# A minibinder against a Sphingomonas SGNH/GDSL hydrolase

Picture a tyrosine on a helix, with a pair of arginines before it and a phenylalanine two turns on. That is our site, on an SGNH/GDSL hydrolase family protein from Sphingomonas.

The target: MLDCLLLGDSIATGIAAVLNAGGPICAVAARVGAGSGELAAQIAKAGPYPVTIVSMGTNDKRGSTGLDTNLANARMALGRARVLWVLPYDRRAAYSVTQVAFRFGDELIDLAGFATRDRIHPASYREVAAALPK

Our 85-residue starting binder: MVRIKVDLGKKVEEIYERHREKIDKILEKVAEKVKKEPEKEILELHKLRLNEKEYAKLAVIARFRDGEIVIEKLDIFVRRYKKSQ

Backbone model:
């Protein structure tokens, strides 16, 4: 059984690549380009893990009404897992993720503290992975 | 002229009014950060002790717009401290 699960989008896949560089530590159910509507399917396929890292929001249309609902539903499906949210560079999406994290008492890391090349992806996934709360 | 605008829901408004002095101090800190980066939309996360049993987490989006500081989003989540001893 792997120690952790990565859910969400390309940012989650980038973090997973660093964490798994020395061998399979985390399961990966993330997909490049995934919007929040895919989270339920990712969770159903992956099953339970003690630690789950979720990156989501950057691929949802700004102003859409579905992001908040999809995040809340995904969080409820994760149950007792320790959940760490990765806040996207887009501040409105980050606000939505923050709300679910605060509501459920989860941990978070904000990509805005890390350099980016394109306002979507961090320049160094090593730096992000190294800063994950333990 | 600098002005803070906030459109709050009823639940958040009640919490804000009950703890107005403490929350206003946080919003002043947010306003100072907005002044230093007037070209950016800023997300600020704060934790605030309300009393011996409760704390609040605040999420604030703010920016400088049209000559004033605007609080565009404010949410307040009240939590209880876990029992210890």
């Amino acid at each position: 059984m792997l120690d952790c699960l990565l859910l969400g989008d390309s940012i989650a896949t980038g973090i997973a690549a660093v964490l798994n560089a020395g061998g399979p530590i985390c399961a990966v159910a993330a997909r490049v380009g995934a919007g929040s509507g895919e989270l339920a399917a990712q969770i159903a396929k992956a099953g339970p893990y003690p630690v789950t890292i979720v990156s989501m929001g950057t691929n949802d249309k700004r102003g859409s009404t579905g992001l908040d609902t999809n995040l809340a539903n995904a969080r409820m499906a994760l149950g007792r897992a320790r959940v760490l949210w990765v806040l996207p560079y887009d501040r409105r999406a980050a606000y939505s993720v923050t709300q679910v994290a605060f509501r459920f008492g989860d941990e978070l890391i904000d990509l805005a503290g890390f350099a980016t090349r394109d306002r979507i992806h961090p320049a160094s996934y090593r730096e992000v992975a190294a800063a994950l709360p333990k | 002229m600098v002005r803070i605008k906030v459109d709050l829901g009823k639940k958040v408004e009640e919490i804000y009014e009950r703890h107005r002095e403490k929350i206003d101090k946080i919003l002043e800190k947010v306003a100072e950060k907005v002044k230093k980066e007037p070209e950016k939309e800023i997300l600020e996360l704060h934790k605030l002790r309300l009393n011996e049993k409760e704390y609040a987490k605040l999420a604030v989006i703010a920016r400088f717009r049209d000559g004033e500081i605007v609080i565009e989003k404010l949410d307040i989540f009240v939590r209880r401290y876990k029992k210890s001893q």

The binder lays strands 2, 3 and 4 across the target's Tyr95 and Phe102, with glutamates facing its Arg62 and Arg92. Every structure and verdict here comes from computation, with nothing measured at the bench. Each mutant is built on the best design so far, the incumbent, and compared with it.

## E41Y/I61W/E72Y

Introduce E41Y/I61W/E72Y and you get a steep decline in predicted binding. The binder's loop residue Glu41 starts out salt-bridged to target Arg62 and Arg92, and its Glu72 to Arg92. Tyrosines give up those charges, while tryptophan may crowd Ile61's place beside Tyr95. No reliable complex emerges.

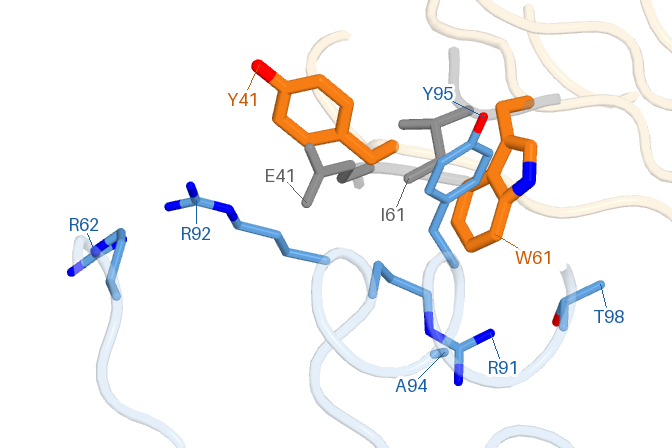
I61W and E41Y near Arg62, Arg92 and Tyr95, with old side chains gray, new ones orange and target residues blue. Here and below, any dashes link polar atoms that lie close in one sampled model; the description keeps to bonds found in a majority of the models.

## A59R/D75N/F77H

Think of A59R/D75N/F77H as a major downgrade to predicted binding. In the incumbent, Ala59 rests on target Tyr95, Asp75 hydrogen-bonds to Gln99, and Phe77 meets Phe102 and Arg103. The mutant's placement is uncertain; perhaps arginine cannot fit where alanine did.

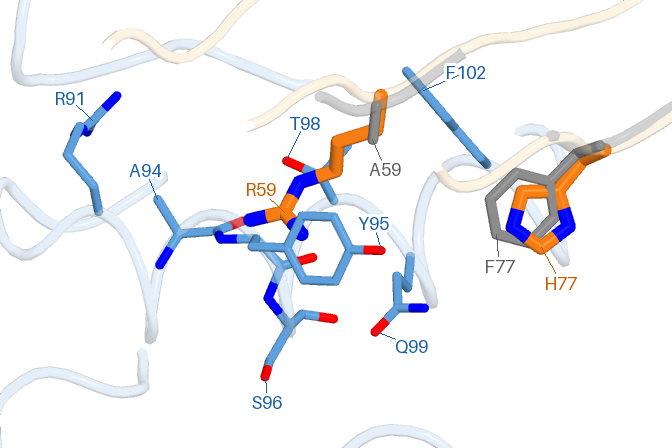
F77H and A59R, overlaid on the earlier pose, near Tyr95, Gln99 and Phe102.

## I61L/L74E

Next, I61L/L74E sharply weakens predicted affinity, leaving no dependable pose. Ile61, on strand 3, contacts target Arg91, Arg92 and Tyr95, whereas Leu74 only grazes Tyr95. Leucine is a conservative swap, so I suspect the glutamate, which might disturb the binder's own core.

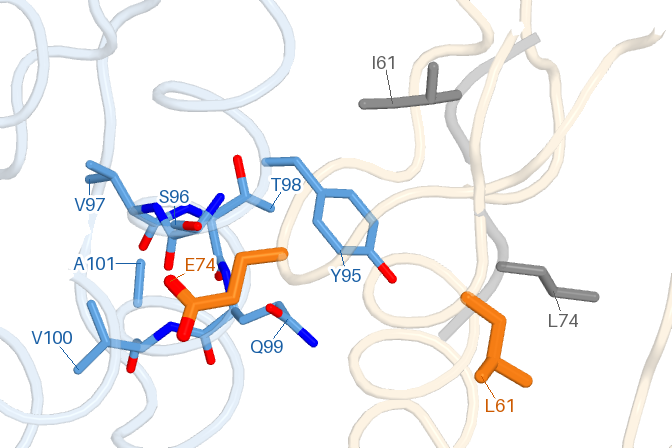
I61L and L74E, overlaid on the earlier pose, near Tyr95 and Gln99.

## K57N/E72R/D75V

With K57N/E72R/D75V, the binder is predicted to hold the target far less firmly. Lys57, which lies against target Phe102, is shortened; Glu72 turns positive beside Arg92; and valine cannot copy Asp75's side-chain hydrogen bonding. Any could contribute, and no trustworthy pose helps us choose.

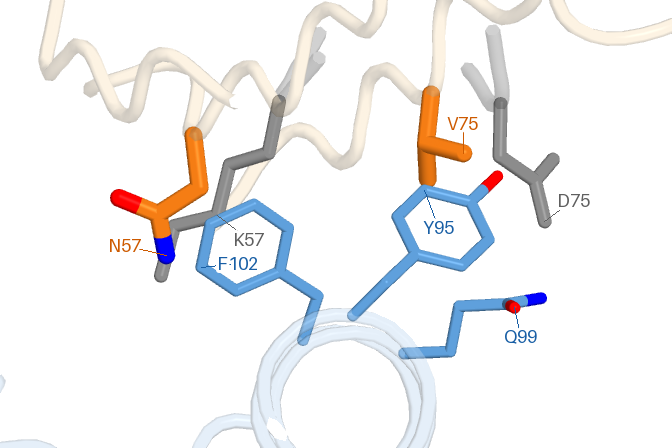
D75V and K57N near Tyr95, Gln99 and Phe102.

## L45R/D75Q/R79E

The L45R/D75Q/R79E mutant performs worse than the incumbent in the prediction, and its docking is unresolved. Leu45, on strand 2, covers target Thr98 and Leu108, plausibly a poor home for a charge. Asp75's bond to Gln99 is also at stake, while Arg79 only skims the target.

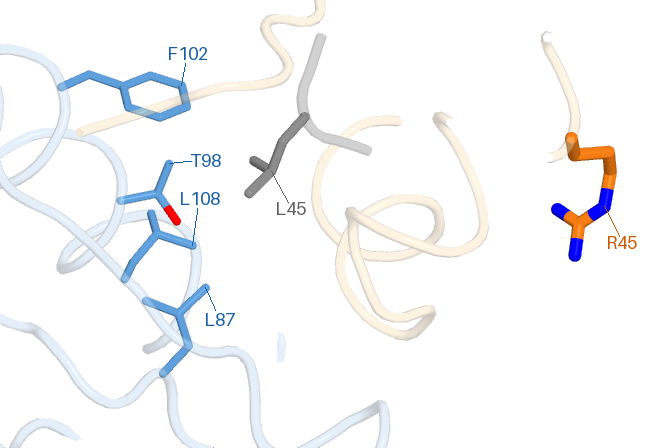
L45R, overlaid on the earlier pose, near Thr98, Phe102 and Leu108.

## L45I/A59K

Introduce L45I/A59K and predicted binding declines, without a credible pose. Isoleucine keeps position 45 hydrophobic, but lysine, like arginine earlier, brings length and charge to Ala59's spot against target Tyr95. That seems the likelier problem.

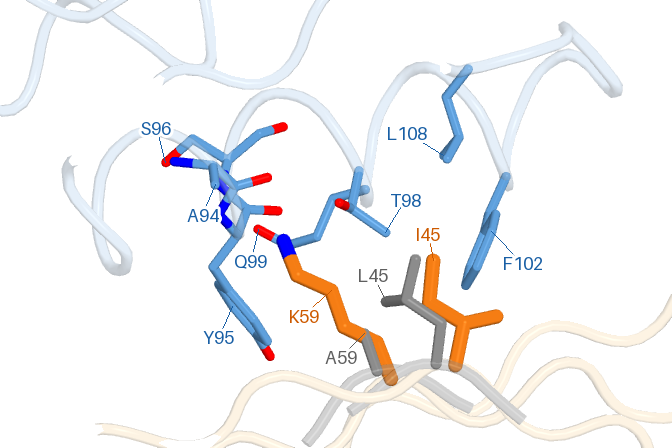
L45I and A59K, overlaid on the earlier pose, near Tyr95, Thr98 and Phe102.

## H46W/F77I

Think of H46W/F77I as an upgrade to predicted binding, and our new incumbent. Position 46 makes no lasting target contact either way. On strand 4, Ile77 keeps target Phe102 and lets go of Arg103, while the binder's Ala59 gains Phe102 and its Asp75 gains Tyr95. The smaller side chain may let the sheet settle closer, though tryptophan could contribute indirectly.

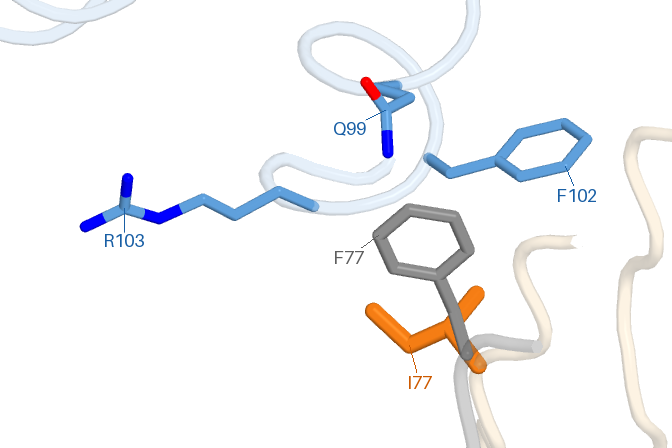
F77I near Gln99, Phe102 and Arg103.

## E41D/K57N/K73R

Now E41D/K57N/K73R weakens predicted affinity. Asp41 keeps the salt bridge to target Arg92, and Asn57 still touches Phe102. But neither Asp41 nor Arg73 nestles against Arg92 as its predecessor did. The binder's Ile61 also loses Arg91, and Asp75 loses Tyr95, suggesting a looser fit despite conserved charges.

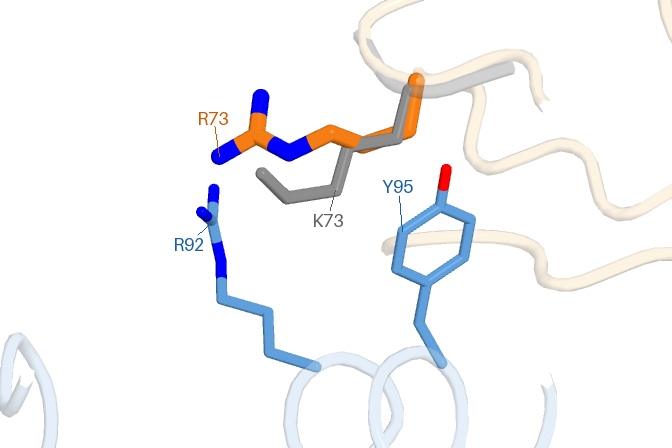
K73R near Arg92 and Tyr95.

## E41T/L45F

With E41T/L45F, the modelled hold is far weaker, and no convincing complex forms. Threonine cannot replace Glu41's salt bridge to target Arg92, and phenylalanine may be too bulky for Leu45's place against Thr98.

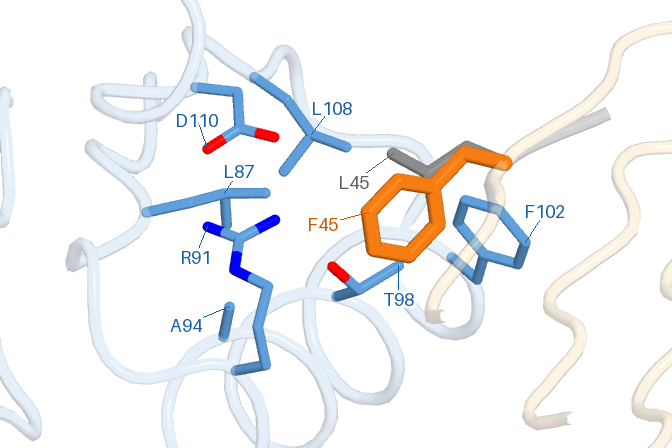
L45F near Leu87, Thr98, Phe102 and Leu108.

## I15V/I61L/R63E

The I15V/I61L/R63E mutant performs better than the incumbent in the prediction, and takes over. Val15, in helix 1, stays off the interface. Position 61 keeps target Arg91 and trades Tyr95 for Arg92, while the binder's Lys73 leaves Arg92. Glu63 now brushes that arginine, and replacing positive with negative nearby plausibly helps, although Glu41 nears the target's like-charged Asp90. Leucine at 61 is evidently tolerated, strengthening our earlier suspicion of L74E.

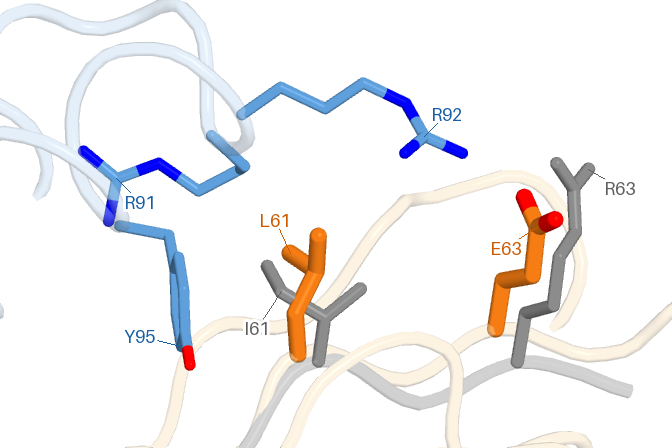
I61L and R63E near Arg91, Arg92 and Tyr95.

## E41K/L58I

Introduce E41K/L58I and you get a decline in predicted binding. Lys41 still lies along target Arg91 and Arg92, but the salt bridges to Arg62 and Arg92 are gone, and positive faces positive. Position 58 only grazes Phe102 before and after, so the charge reversal is the likelier cause.

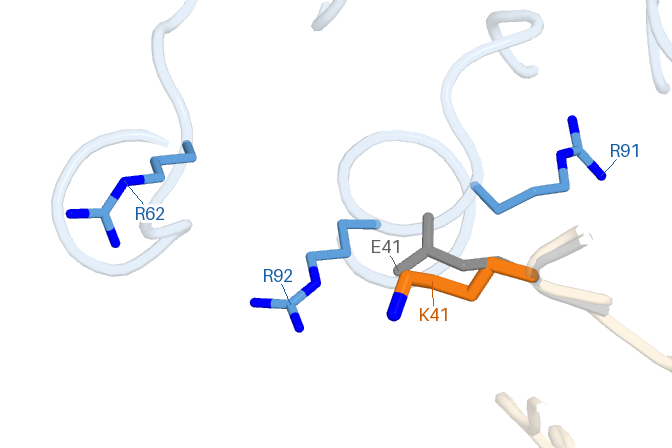
E41K near Arg62, Arg91 and Arg92.

## L43K/L58I/K73Q

Think of L43K/L58I/K73Q as a severe downgrade to predicted binding, with no settled pose. Leu43, on strand 2, fits against target Arg91, Ala94 and Tyr95, where lysine would probably bury a charge beside an arginine. Lys73's contact with Tyr95 may suffer too; position 58 is peripheral.

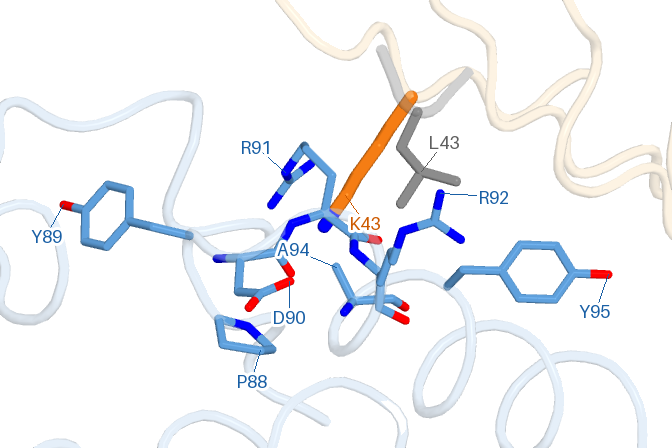
L43K, overlaid on the earlier pose, near Arg91, Ala94 and Tyr95.

## L58F/L61F/I76K

Then L58F/L61F/I76K greatly weakens predicted affinity, and the placement becomes unreliable. A ring may overfill Leu61's space against target Arg91 and Arg92. Leu58 and Ile76 hardly engage the target, so changing them might instead unsettle the binder's fold.

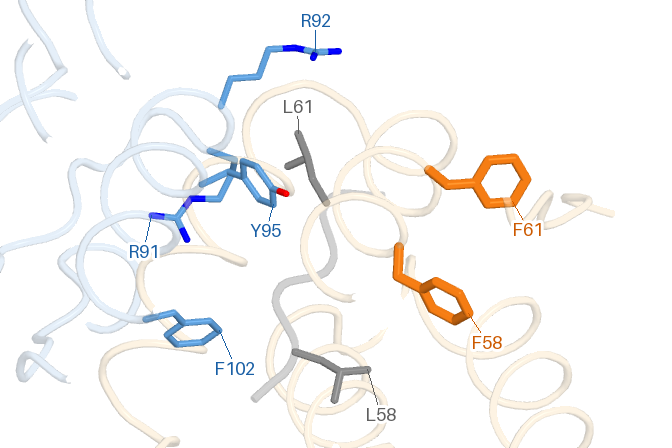
L61F and L58F, overlaid on the earlier pose, near Arg91, Arg92, Tyr95 and Phe102.

## E41D/L43E/I76E

With E41D/L43E/I76E, the predicted grip is much weaker, with no believable pose. Acids might seem suited to the target's arginines, but Leu43 covers Ala94 and Tyr95, and both charges tried there accompany large losses. Shortening Glu41 or charging Ile76 could also be responsible.

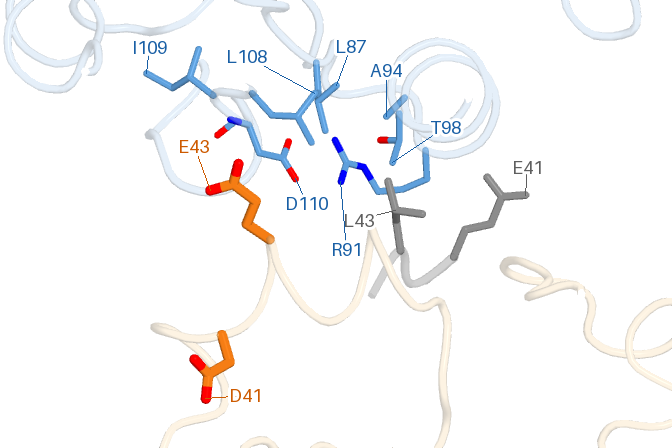
L43E and E41D, overlaid on the earlier pose, near Arg91, Ala94 and Thr98.

## E17L/L45I/R79V

The E17L/L45I/R79V mutant outperforms the incumbent in the prediction and replaces it. Ile45 keeps target Thr98 and adds Phe102, plausibly improving hydrophobic packing, which points back to A59K as the trouble in L45I/A59K. Val79 gives up Arg79's hydrogen bonds to the backbone of Phe102 and Arg103, and Leu17 stays away from the target. No change can claim the gain alone.

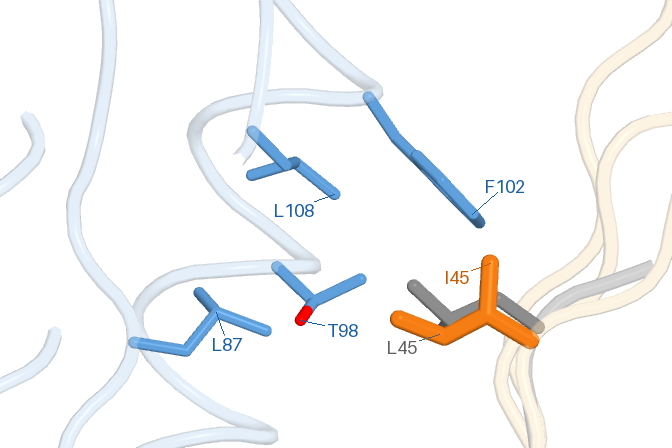
L45I near Leu87, Thr98, Phe102 and Leu108.

## E41D/L58Y/I77M

Introduce E41D/L58Y/I77M and predicted binding falls steeply. Asp41 retains target Arg91 but loses the salt bridges to Arg62 and Arg92, perhaps for lack of reach. Tyr58 still only skims Phe102. Met77 adds Arg103 and the binder's Asp75 hydrogen-bonds to Gln99, apparently without compensating.

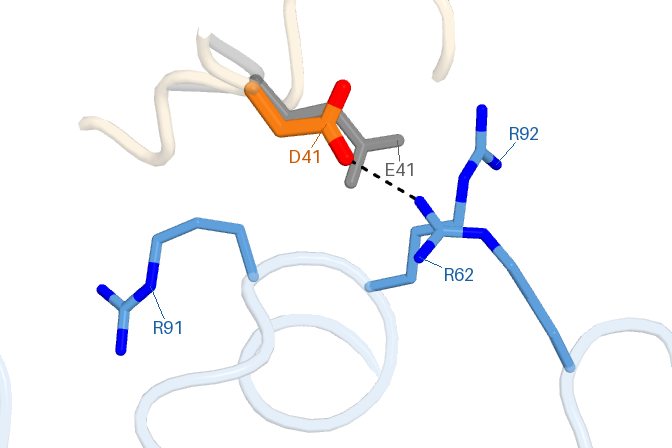
E41D near Arg62, Arg91 and Arg92.

## What this target wants

The best design carries H46W/F77I, I15V/I61L/R63E and E17L/L45I/R79V. It has a confidently modelled interface and is predicted to bind far better than the start.

Its sequence: MVRIKVDLGKKVEEVYLRHREKIDKILEKVAEKVKKEPEKEILEIWKLRLNEKEYAKLAVLAEFRDGEIVIEKLDIIVVRYKKSQ

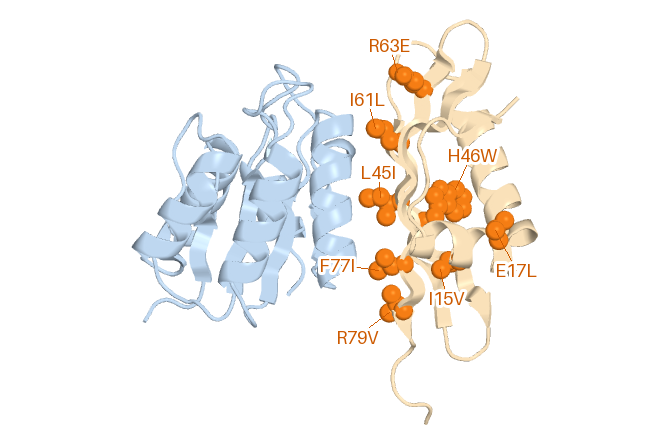
The whole final complex, target pale blue and binder pale orange, with side chains that differ from the start as orange spheres.

The predictions favor acids facing the target's arginines: binder Glu41 pairs with Arg62 and Arg92, and Glu72 with Arg92. Every mutant that replaces either fares worse, even with aspartate at 41.

Along the helix, they favor compact aliphatic side chains: the binder's Leu43 and Leu61 around target Arg91 and Tyr95, Ala59 against Tyr95 and Phe102, Ile45 on Thr98 and Phe102, and Ile77 on Phe102. Binder Lys57 flanks Phe102, while Lys73 and Asp75 lie against Tyr95, with Asp75 also making a backbone hydrogen bond.

They disfavor charges at binder positions 43, 45 and 59, aromatic rings at 45 and 61, and charges replacing the probably structural Leu74 and Ile76. Since changes always came in groups, each preference remains an inference.